Scientist: The target is formate dehydrogenase subunit delta from Actinomycetota.

Target sequence: MSDPATLVRMVNQIAANVAHHPHDQAVAEITKHLRATWPLSMRVDLVAYVDGGGLDLTPLAADAAEQLRVGDAKP

Starting binder sequence: GVSLEELFAAIYHLARLAEGDPRDPREVERVRREARGWPRSDRRYLRDAVEIFRDRAKDRRAYLILRELLRELERD

Backbone model:
């Protein structure tokens, strides 16, 4: 069973790989990667962890997770 | 770290395998071989992804393939 700490580590790593890009571009790149490669249940799990406080996310990773939350929750 | 494009290419194939898409087993071996040259943090990401995909695999063949891949990644 996936561990929230594992999901946090994974998104932080993706963020580190694109941290040299302009912030808004990097956020979009991370979000695109998550939507393309993470199953919906995995993305839901990440968003739920963020809703609980979002502990240990780097600033860039946190912004990407928030963008993912907004996109998945479209009215 | 490796480029996000390289990471996408590797992870996408494994994600599709876990979802039940037929995949050439040589794609899995190629991912394993290429990852041996990646920085440790990127190999860790791949290992974490494989563990999750194994646990969520839609069929037994995918589960067994991902389980063996995880064992190999943990040995490295």
């Amino acid at each position: 069973m996936s561990d929230p700490a594992t999901l946090v580590r994974m998104v932080n790593q993706i963020a580190a790989n694109v941290a040299h890009h302009p912030h808004d571009q990097a956020v979009a790149e991370i979000t695109k990667h998550l939507r393309a490669t993470w199953p919906l249940s995995m993305r839901v799990d990440l968003v739920a962890y963020v809703d609980g406080g979002g502990l240990d996310l780097t600033p860039l990773a946190a912004d990407a997770a928030e963008q993912l939350r907004v996109g998945d929750a479209k009215p | 770290g490796v480029s996000l494009e390289e990471l996408f290419a590797a992870i996408y194939h494994l994600a599709r395998l876990a979802e039940g898409d037929p995949r050439d087993p040589r794609e899995v071996e190629r991912v394993r071989r290429e990852a041996r040259g990646w920085p440790r943090s990127d190999r860790r990401y791949l290992r974490d992804a494989v563990e999750i995909f194994r646990d969520r695999a839609k069929d037994r063949r995918a589960y067994l393939i991902l389980r063996e891949l995880l064992r190999e990644l943990e040995r490295d």

Colleague: All structures and binding effects here are computed predictions, not experimental findings.

Scientist: Which way does Y12Q+S41Q+A49P move binding relative to the starting design?

Colleague: Predicted binding deteriorates sharply, with no reliable docking arrangement. Binder S41 loses its serine, which hydrogen-bonds to target Q13, while Y12 and A49 only graze the target before the change. Proline at 49 may disrupt the binder's third helix, but the three effects cannot be separated.

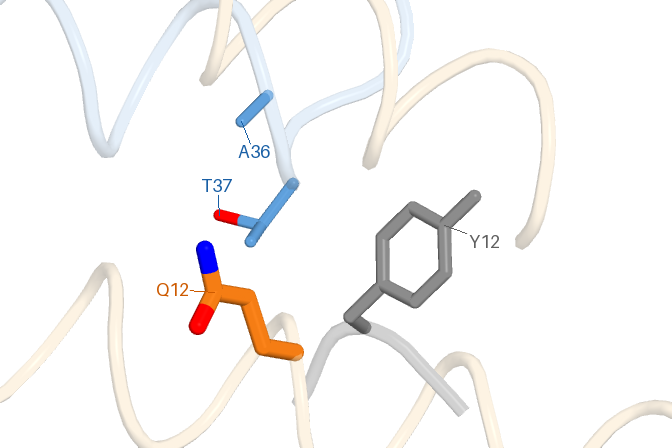
Y12Q is overlaid near target A36 and T37, with the old side chain gray, the new one orange and target residues blue. Only one of the repeated predictions is pictured each time, with dashes for its possible hydrogen bonds; the description keeps to bonds found in a majority of the models.

Scientist: How does Y45M fare against the working design, still the starting sequence?

Colleague: It is predicted to fare far worse and finds no dependable pose. Binder Y45, in the third helix, lies against target M10, Q13 and I14 and hydrogen-bonds to H33 and W38. Methionine is hydrophobic but has neither ring nor hydroxyl, so this site probably needs tyrosine's combination of packing and polar bonding.

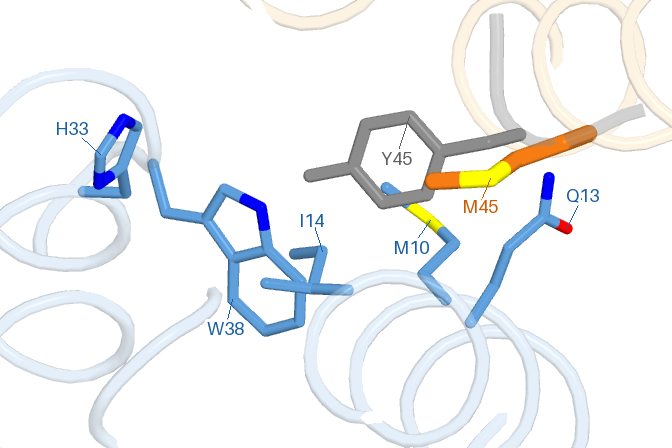
Y45M is shown with target M10, Q13, I14, H33 and W38.

Scientist: Is D42A+D55Y+R56L a favourable change?

Colleague: No, it is computed to be very unfavourable, leaving placement uncertain. Binder D42 normally hydrogen-bonds to target Q13 and N17. Binder R56 hydrogen-bonds to target S2 and S41, packs against M42 and forms a salt bridge with D45. Alanine and leucine side chains cannot supply those polar links. Binder D55 has no stable contact to lose.

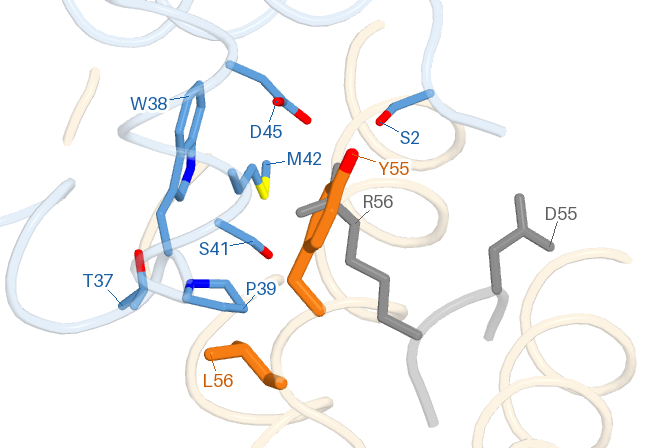
R56L and D55Y are overlaid near target S2, P39, S41, M42 and D45.

Scientist: In which direction does F8G take binding?

Colleague: Predicted binding improves, and this becomes the working design. Binder F8, in the first helix, rests on target T37, whereas glycine only brushes H33 and T37. Binder A15 now packs against target P39 and Y45 against H33, so removing the ring may let the binder settle more snugly. The gain comes despite binder R47 approaching the like-charged target R9, binder S41 losing its bond to Q13, and R56 leaving target M42.

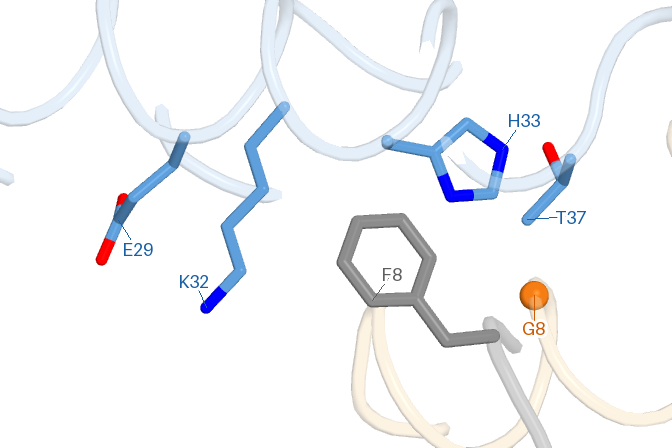
F8G is shown with target E29, K32, H33 and T37.

Scientist: How does I11L+E19D+A49F compare with that?

Colleague: It fares worse in the prediction. Binder L11 keeps isoleucine's contact with target T37, and F49 reaches M10, T37 and W38, where alanine only skims M10. However, the shorter D19 loses a faint touch on target P39. Binder A15 also leaves P39, and I52 trades target T6 and L7 for M10. The new ring may displace its neighbours, outweighing its contacts and a restored bond from binder S41 to target Q13.

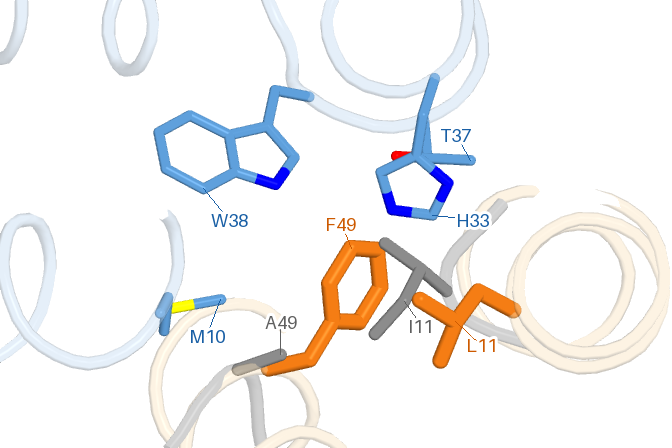
A49F and I11L are shown with target M10, H33, T37 and W38.

Scientist: Would L4F+R47L+D48Y be favourable?

Colleague: No, strongly unfavourable by prediction, with no convincing complex. Binder L4 nestles against target I14, V18 and E29, where phenylalanine may be too bulky. Binder D48 packs against target T6 and M10 and forms a salt bridge with R9 that tyrosine cannot make. Any relief from removing binder R47's positive charge near R9 does not rescue the combination.

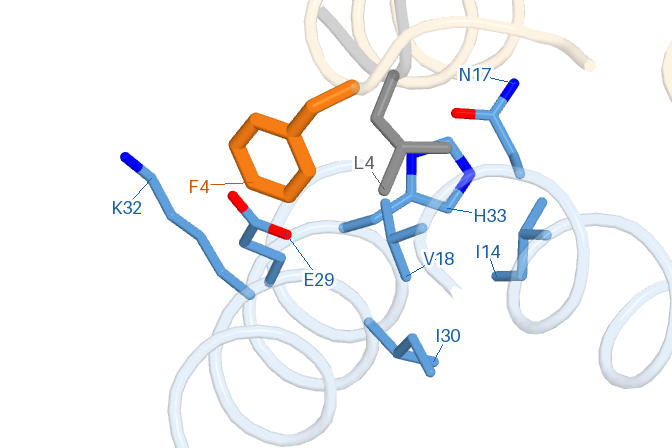
L4F is overlaid near target I14, V18, E29 and H33.

Scientist: What happens to binding with I11K+A15G+E19D?

Colleague: It deteriorates severely in the model, and docking becomes unreliable. In the binder's first helix, I11 packs against target T37, A15 rests on P39, and E19 grazes that proline. Lysine brings charge into a packing position, and glycine removes a methyl group while loosening the helix. Either could contribute.

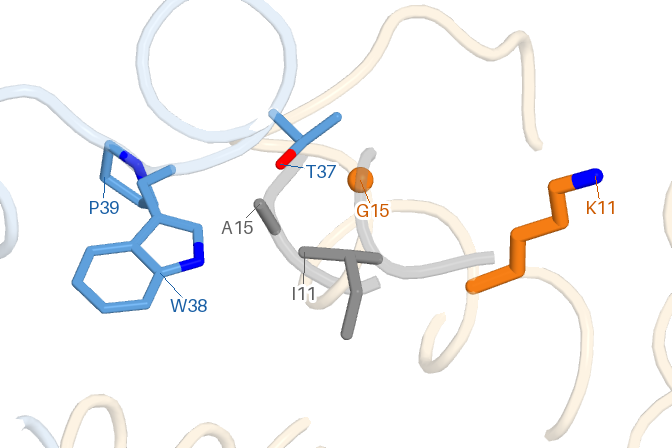
I11K and A15G are overlaid near target T37, W38 and P39.

Scientist: How does G1H+V2L+R56M fare?

Colleague: It is predicted to fare better and becomes the working design, with F8G retained. At the binder's N-terminus, where glycine has no stable contact, H1 packs against target N17 and hydrogen-bonds to its backbone. L2, like valine, only brushes N17. Binder R56 gives up salt bridges to target D3 and D45 and a hydrogen bond to S41, while M56 packs against P39 and M42. That nonpolar patch plausibly suits methionine, but either end of the interface could explain the gain.

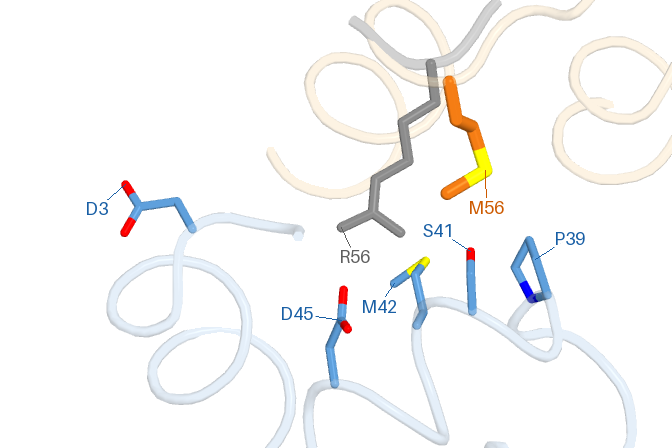
R56M is shown with target D3, P39, S41, M42 and D45.

Scientist: Is S41A favourable for binding?

Colleague: It is predicted to be about neutral and is not carried forward. Serine and alanine at this binder position both just graze target Q13, so the hydroxyl seems dispensable by now. Binder H1, the L2 backbone and D42 gain hydrogen bonds to target N17, without a clear benefit.

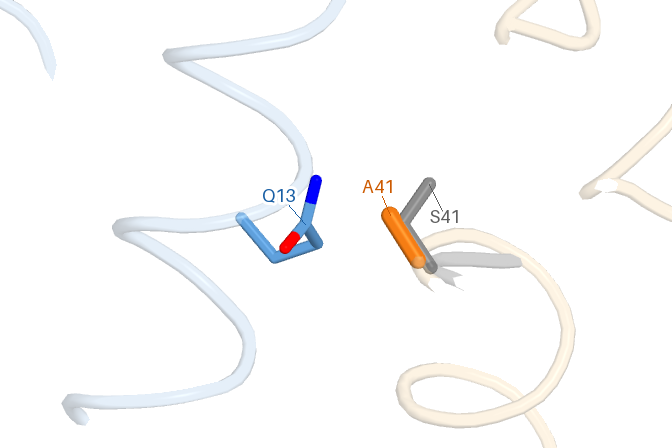
S41A is shown with target Q13.

Scientist: Which way does binding go with L4Y?

Colleague: Steeply downward in the prediction, with no trustworthy pose. Binder L4 now fits among target I14, V18, E29, I30 and H33, and its backbone hydrogen-bonds to H33. Tyrosine is larger, more rigid and polar at its tip. This single substitution suggests that the pocket prefers a compact aliphatic side chain.

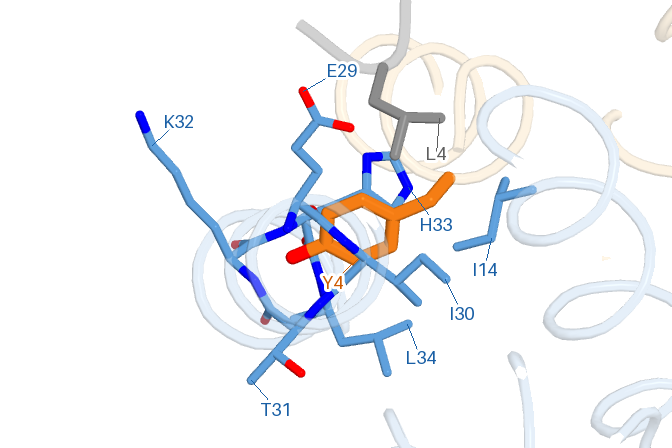
L4Y is overlaid near target I14, E29, I30 and H33.

Scientist: How does F53E do against the working design?

Colleague: It is predicted to do far worse, with no dependable binding arrangement. Binder F53, in the third helix, covers target P39 and M42. Glutamate replaces that broad hydrophobic face with a charge, which is probably costly to bury against proline and methionine.

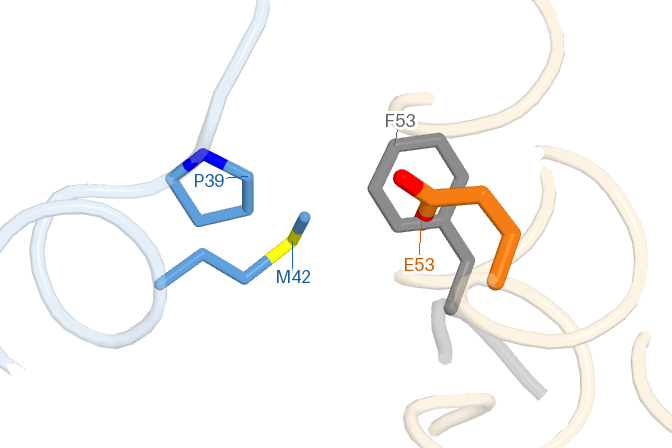
F53E is shown with target P39 and M42.

Scientist: Is L7F+E19M+E51K a favourable combination?

Colleague: No, the prediction is unfavourable. Binder F7 adds target I14 to leucine's contact with H33, M19 packs against P39 as glutamate does, and K51 loses glutamate's light touch on T6. Binder D42 gains a hydrogen bond to target N17, but L4 loses its backbone bond to H33. The larger ring may disturb that neighbouring anchor, though its effect is not isolated.

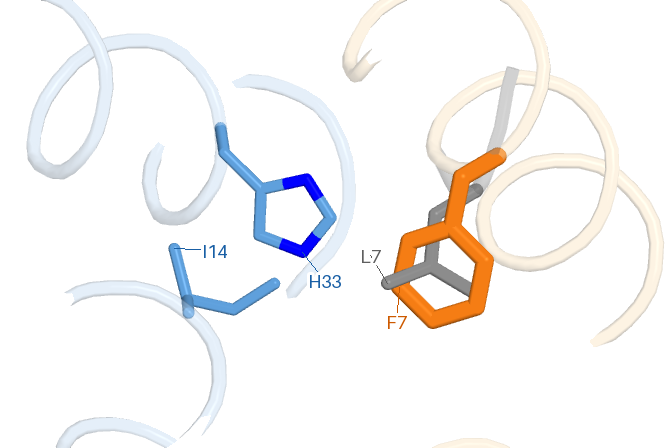
L7F is shown with target I14 and H33.

Scientist: In which direction does L2N+I11L+D48Y shift binding?

Colleague: Predicted binding falls a long way, and the binder has no reliable placement. Binder L2 only skims target N17, and leucine at 11 preserves the T37 contact in an earlier design. Suspicion therefore falls on D48Y, which removes the salt bridge to target R9 and puts a large ring beside T6 and M10. That remains an inference.

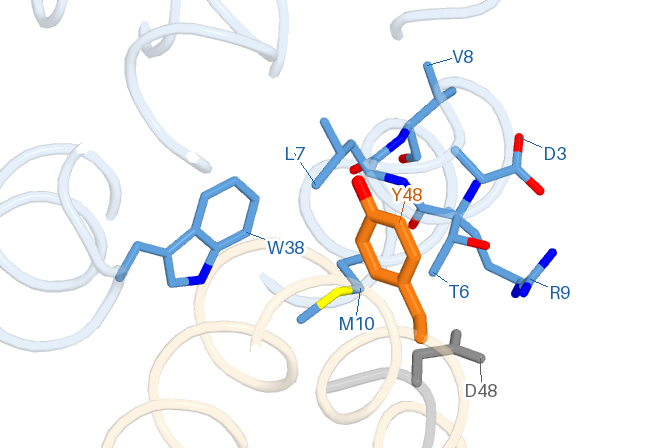
D48Y is overlaid near target T6, R9 and M10.

Scientist: How does I11R+Y45E+D48E fare?

Colleague: Far worse, according to the prediction, with no credible docking. Binder R11 brings a long, charged side chain to isoleucine's place on target T37. E45 removes the tyrosine that packs against target M10, Q13, I14 and H33. E48 keeps the charge that pairs with target R9 but lengthens the side chain. Losing the tyrosine could be enough, judging by Y45M.

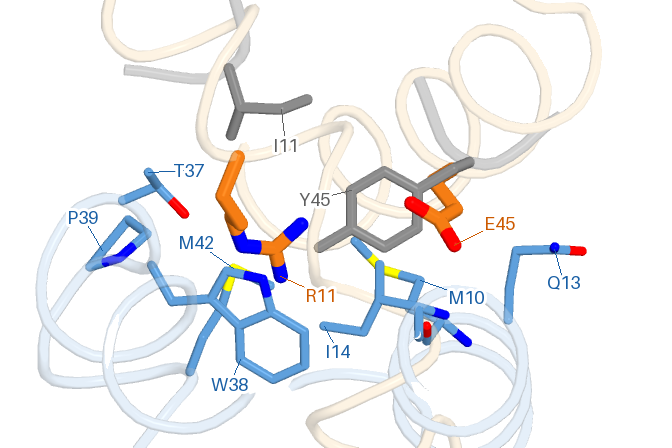
Y45E and I11R are overlaid near target M10, Q13, I14 and T37.

Scientist: Is Y45D favourable on its own?

Colleague: No, it is modelled as highly unfavourable, and the pose is uncertain. Aspartate can accept hydrogen bonds, but is probably too short to reach target H33 and W38 as binder Y45 does. It also puts charge beside the nonpolar target M10 and I14. Polarity alone appears no more adequate here than hydrophobicity alone.

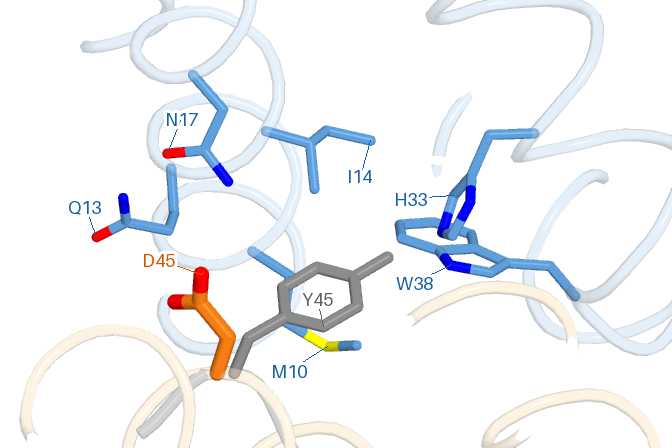
Y45D is overlaid near target M10, Q13, I14, H33 and W38.

Scientist: Which way does L4Q+L7V+E19A move binding?

Colleague: Predicted binding deteriorates greatly. In the working design, binder L4 fills the pocket around target I14, V18 and I30, L7 lies against H33, and E19 against P39. None of their replacements keeps a stable target contact. A polar residue in the pocket and two shorter side chains probably weaken the first helix's hold.

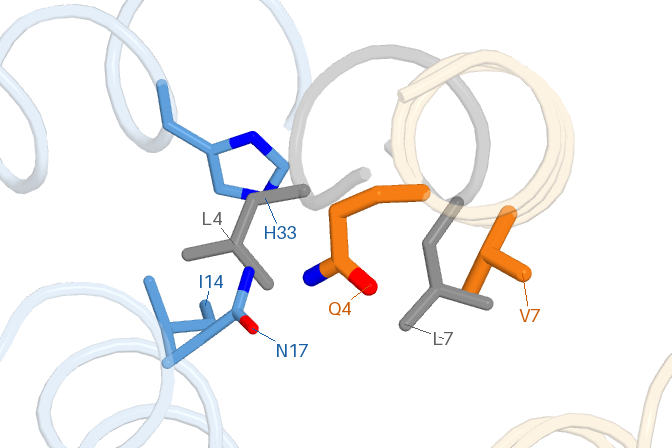
L4Q and L7V are shown with the old binder overlaid, near target I14, N17 and H33.

Scientist: How does L4Q+D48G+F53L compare?

Colleague: It is expected to fare far worse, with no well-defined complex. Binder Q4 puts an amide into leucine's largely hydrophobic pocket, G48 removes the salt bridge to target R9, and L53 offers less surface than phenylalanine to P39 and M42. With three contact sites altered, no single substitution can be blamed.

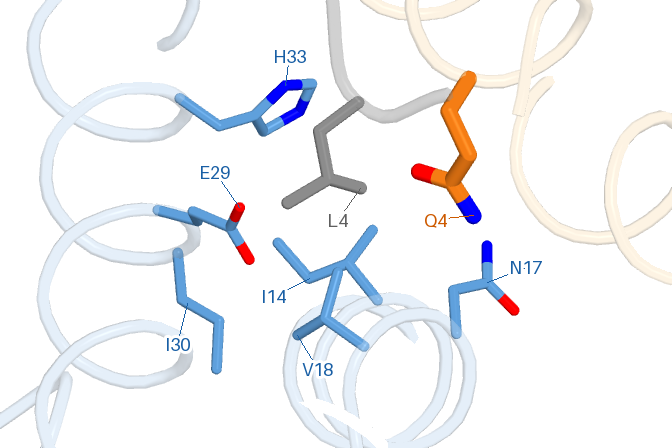
L4Q is overlaid near target I14, V18, E29, I30 and H33.

Scientist: Is L7D+Y12F+Y45H favourable?

Colleague: No, the model finds it very unfavourable and cannot place the binder reliably. Binder D7 replaces leucine's packing on target H33 with a short, charged group. F12 alters a residue that only grazes target A36 and T37. H45 is aromatic and can hydrogen-bond, but may lack tyrosine's reach from target M10 across to H33 and W38.

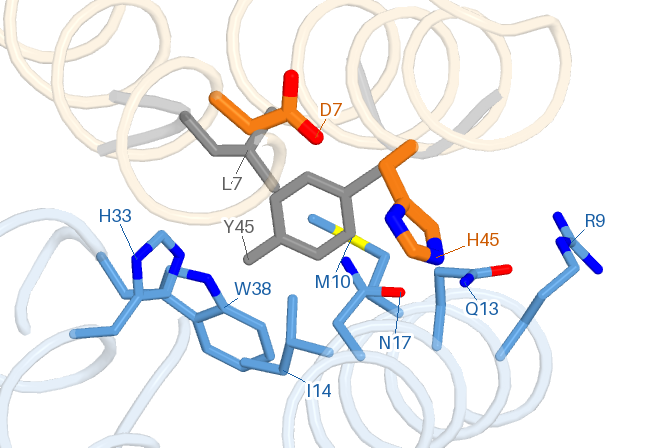
Y45H and L7D are overlaid near target M10, Q13, I14, H33 and W38.

Scientist: Which design is best overall?

Colleague: The one carrying G1H+V2L+F8G+R56M. It is predicted to bind far better than the starting design, with a confidently modelled interface.

Final binder sequence: HLSLEELGAAIYHLARLAEGDPRDPREVERVRREARGWPRSDRRYLRDAVEIFRDMAKDRRAYLILRELLRELERD

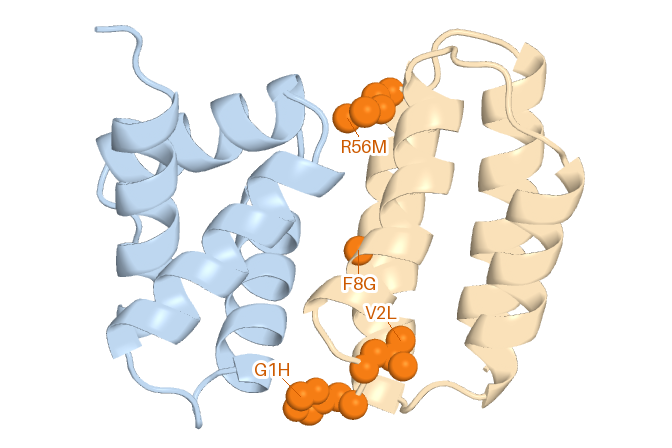
The whole final complex shows the target in pale blue, the binder in pale orange and the side chains that differ from the start as orange spheres.

Scientist: What does this target want from a binder?

Colleague: The predictions favour three anchors on the binder, each supported by a single substitution. Tyrosine at 45 packs against target M10, Q13, I14 and H33 while hydrogen-bonding to H33 and W38. Leucine at 4 fits the pocket around target I14, V18 and I30. Phenylalanine at 53 provides a hydrophobic cover for target P39 and M42.

Around those anchors, they favour glycine over phenylalanine at binder position 8. Evidence from combined substitutions, which is less certain, supports aspartate at 48 opposite target R9, histidine at 1 against N17, methionine at 56 on P39 and M42, and modest nonpolar side chains at 7, 11 and 15. Binder position 41 accepts serine or alanine.

The predictions argue against replacing Y45, putting bulky or polar residues at 4, charging position 53, or placing proline within the third helix. Extra contacts alone are a poor guide, since designs with new rings at 7 or 49 lose other interactions and are predicted to bind worse.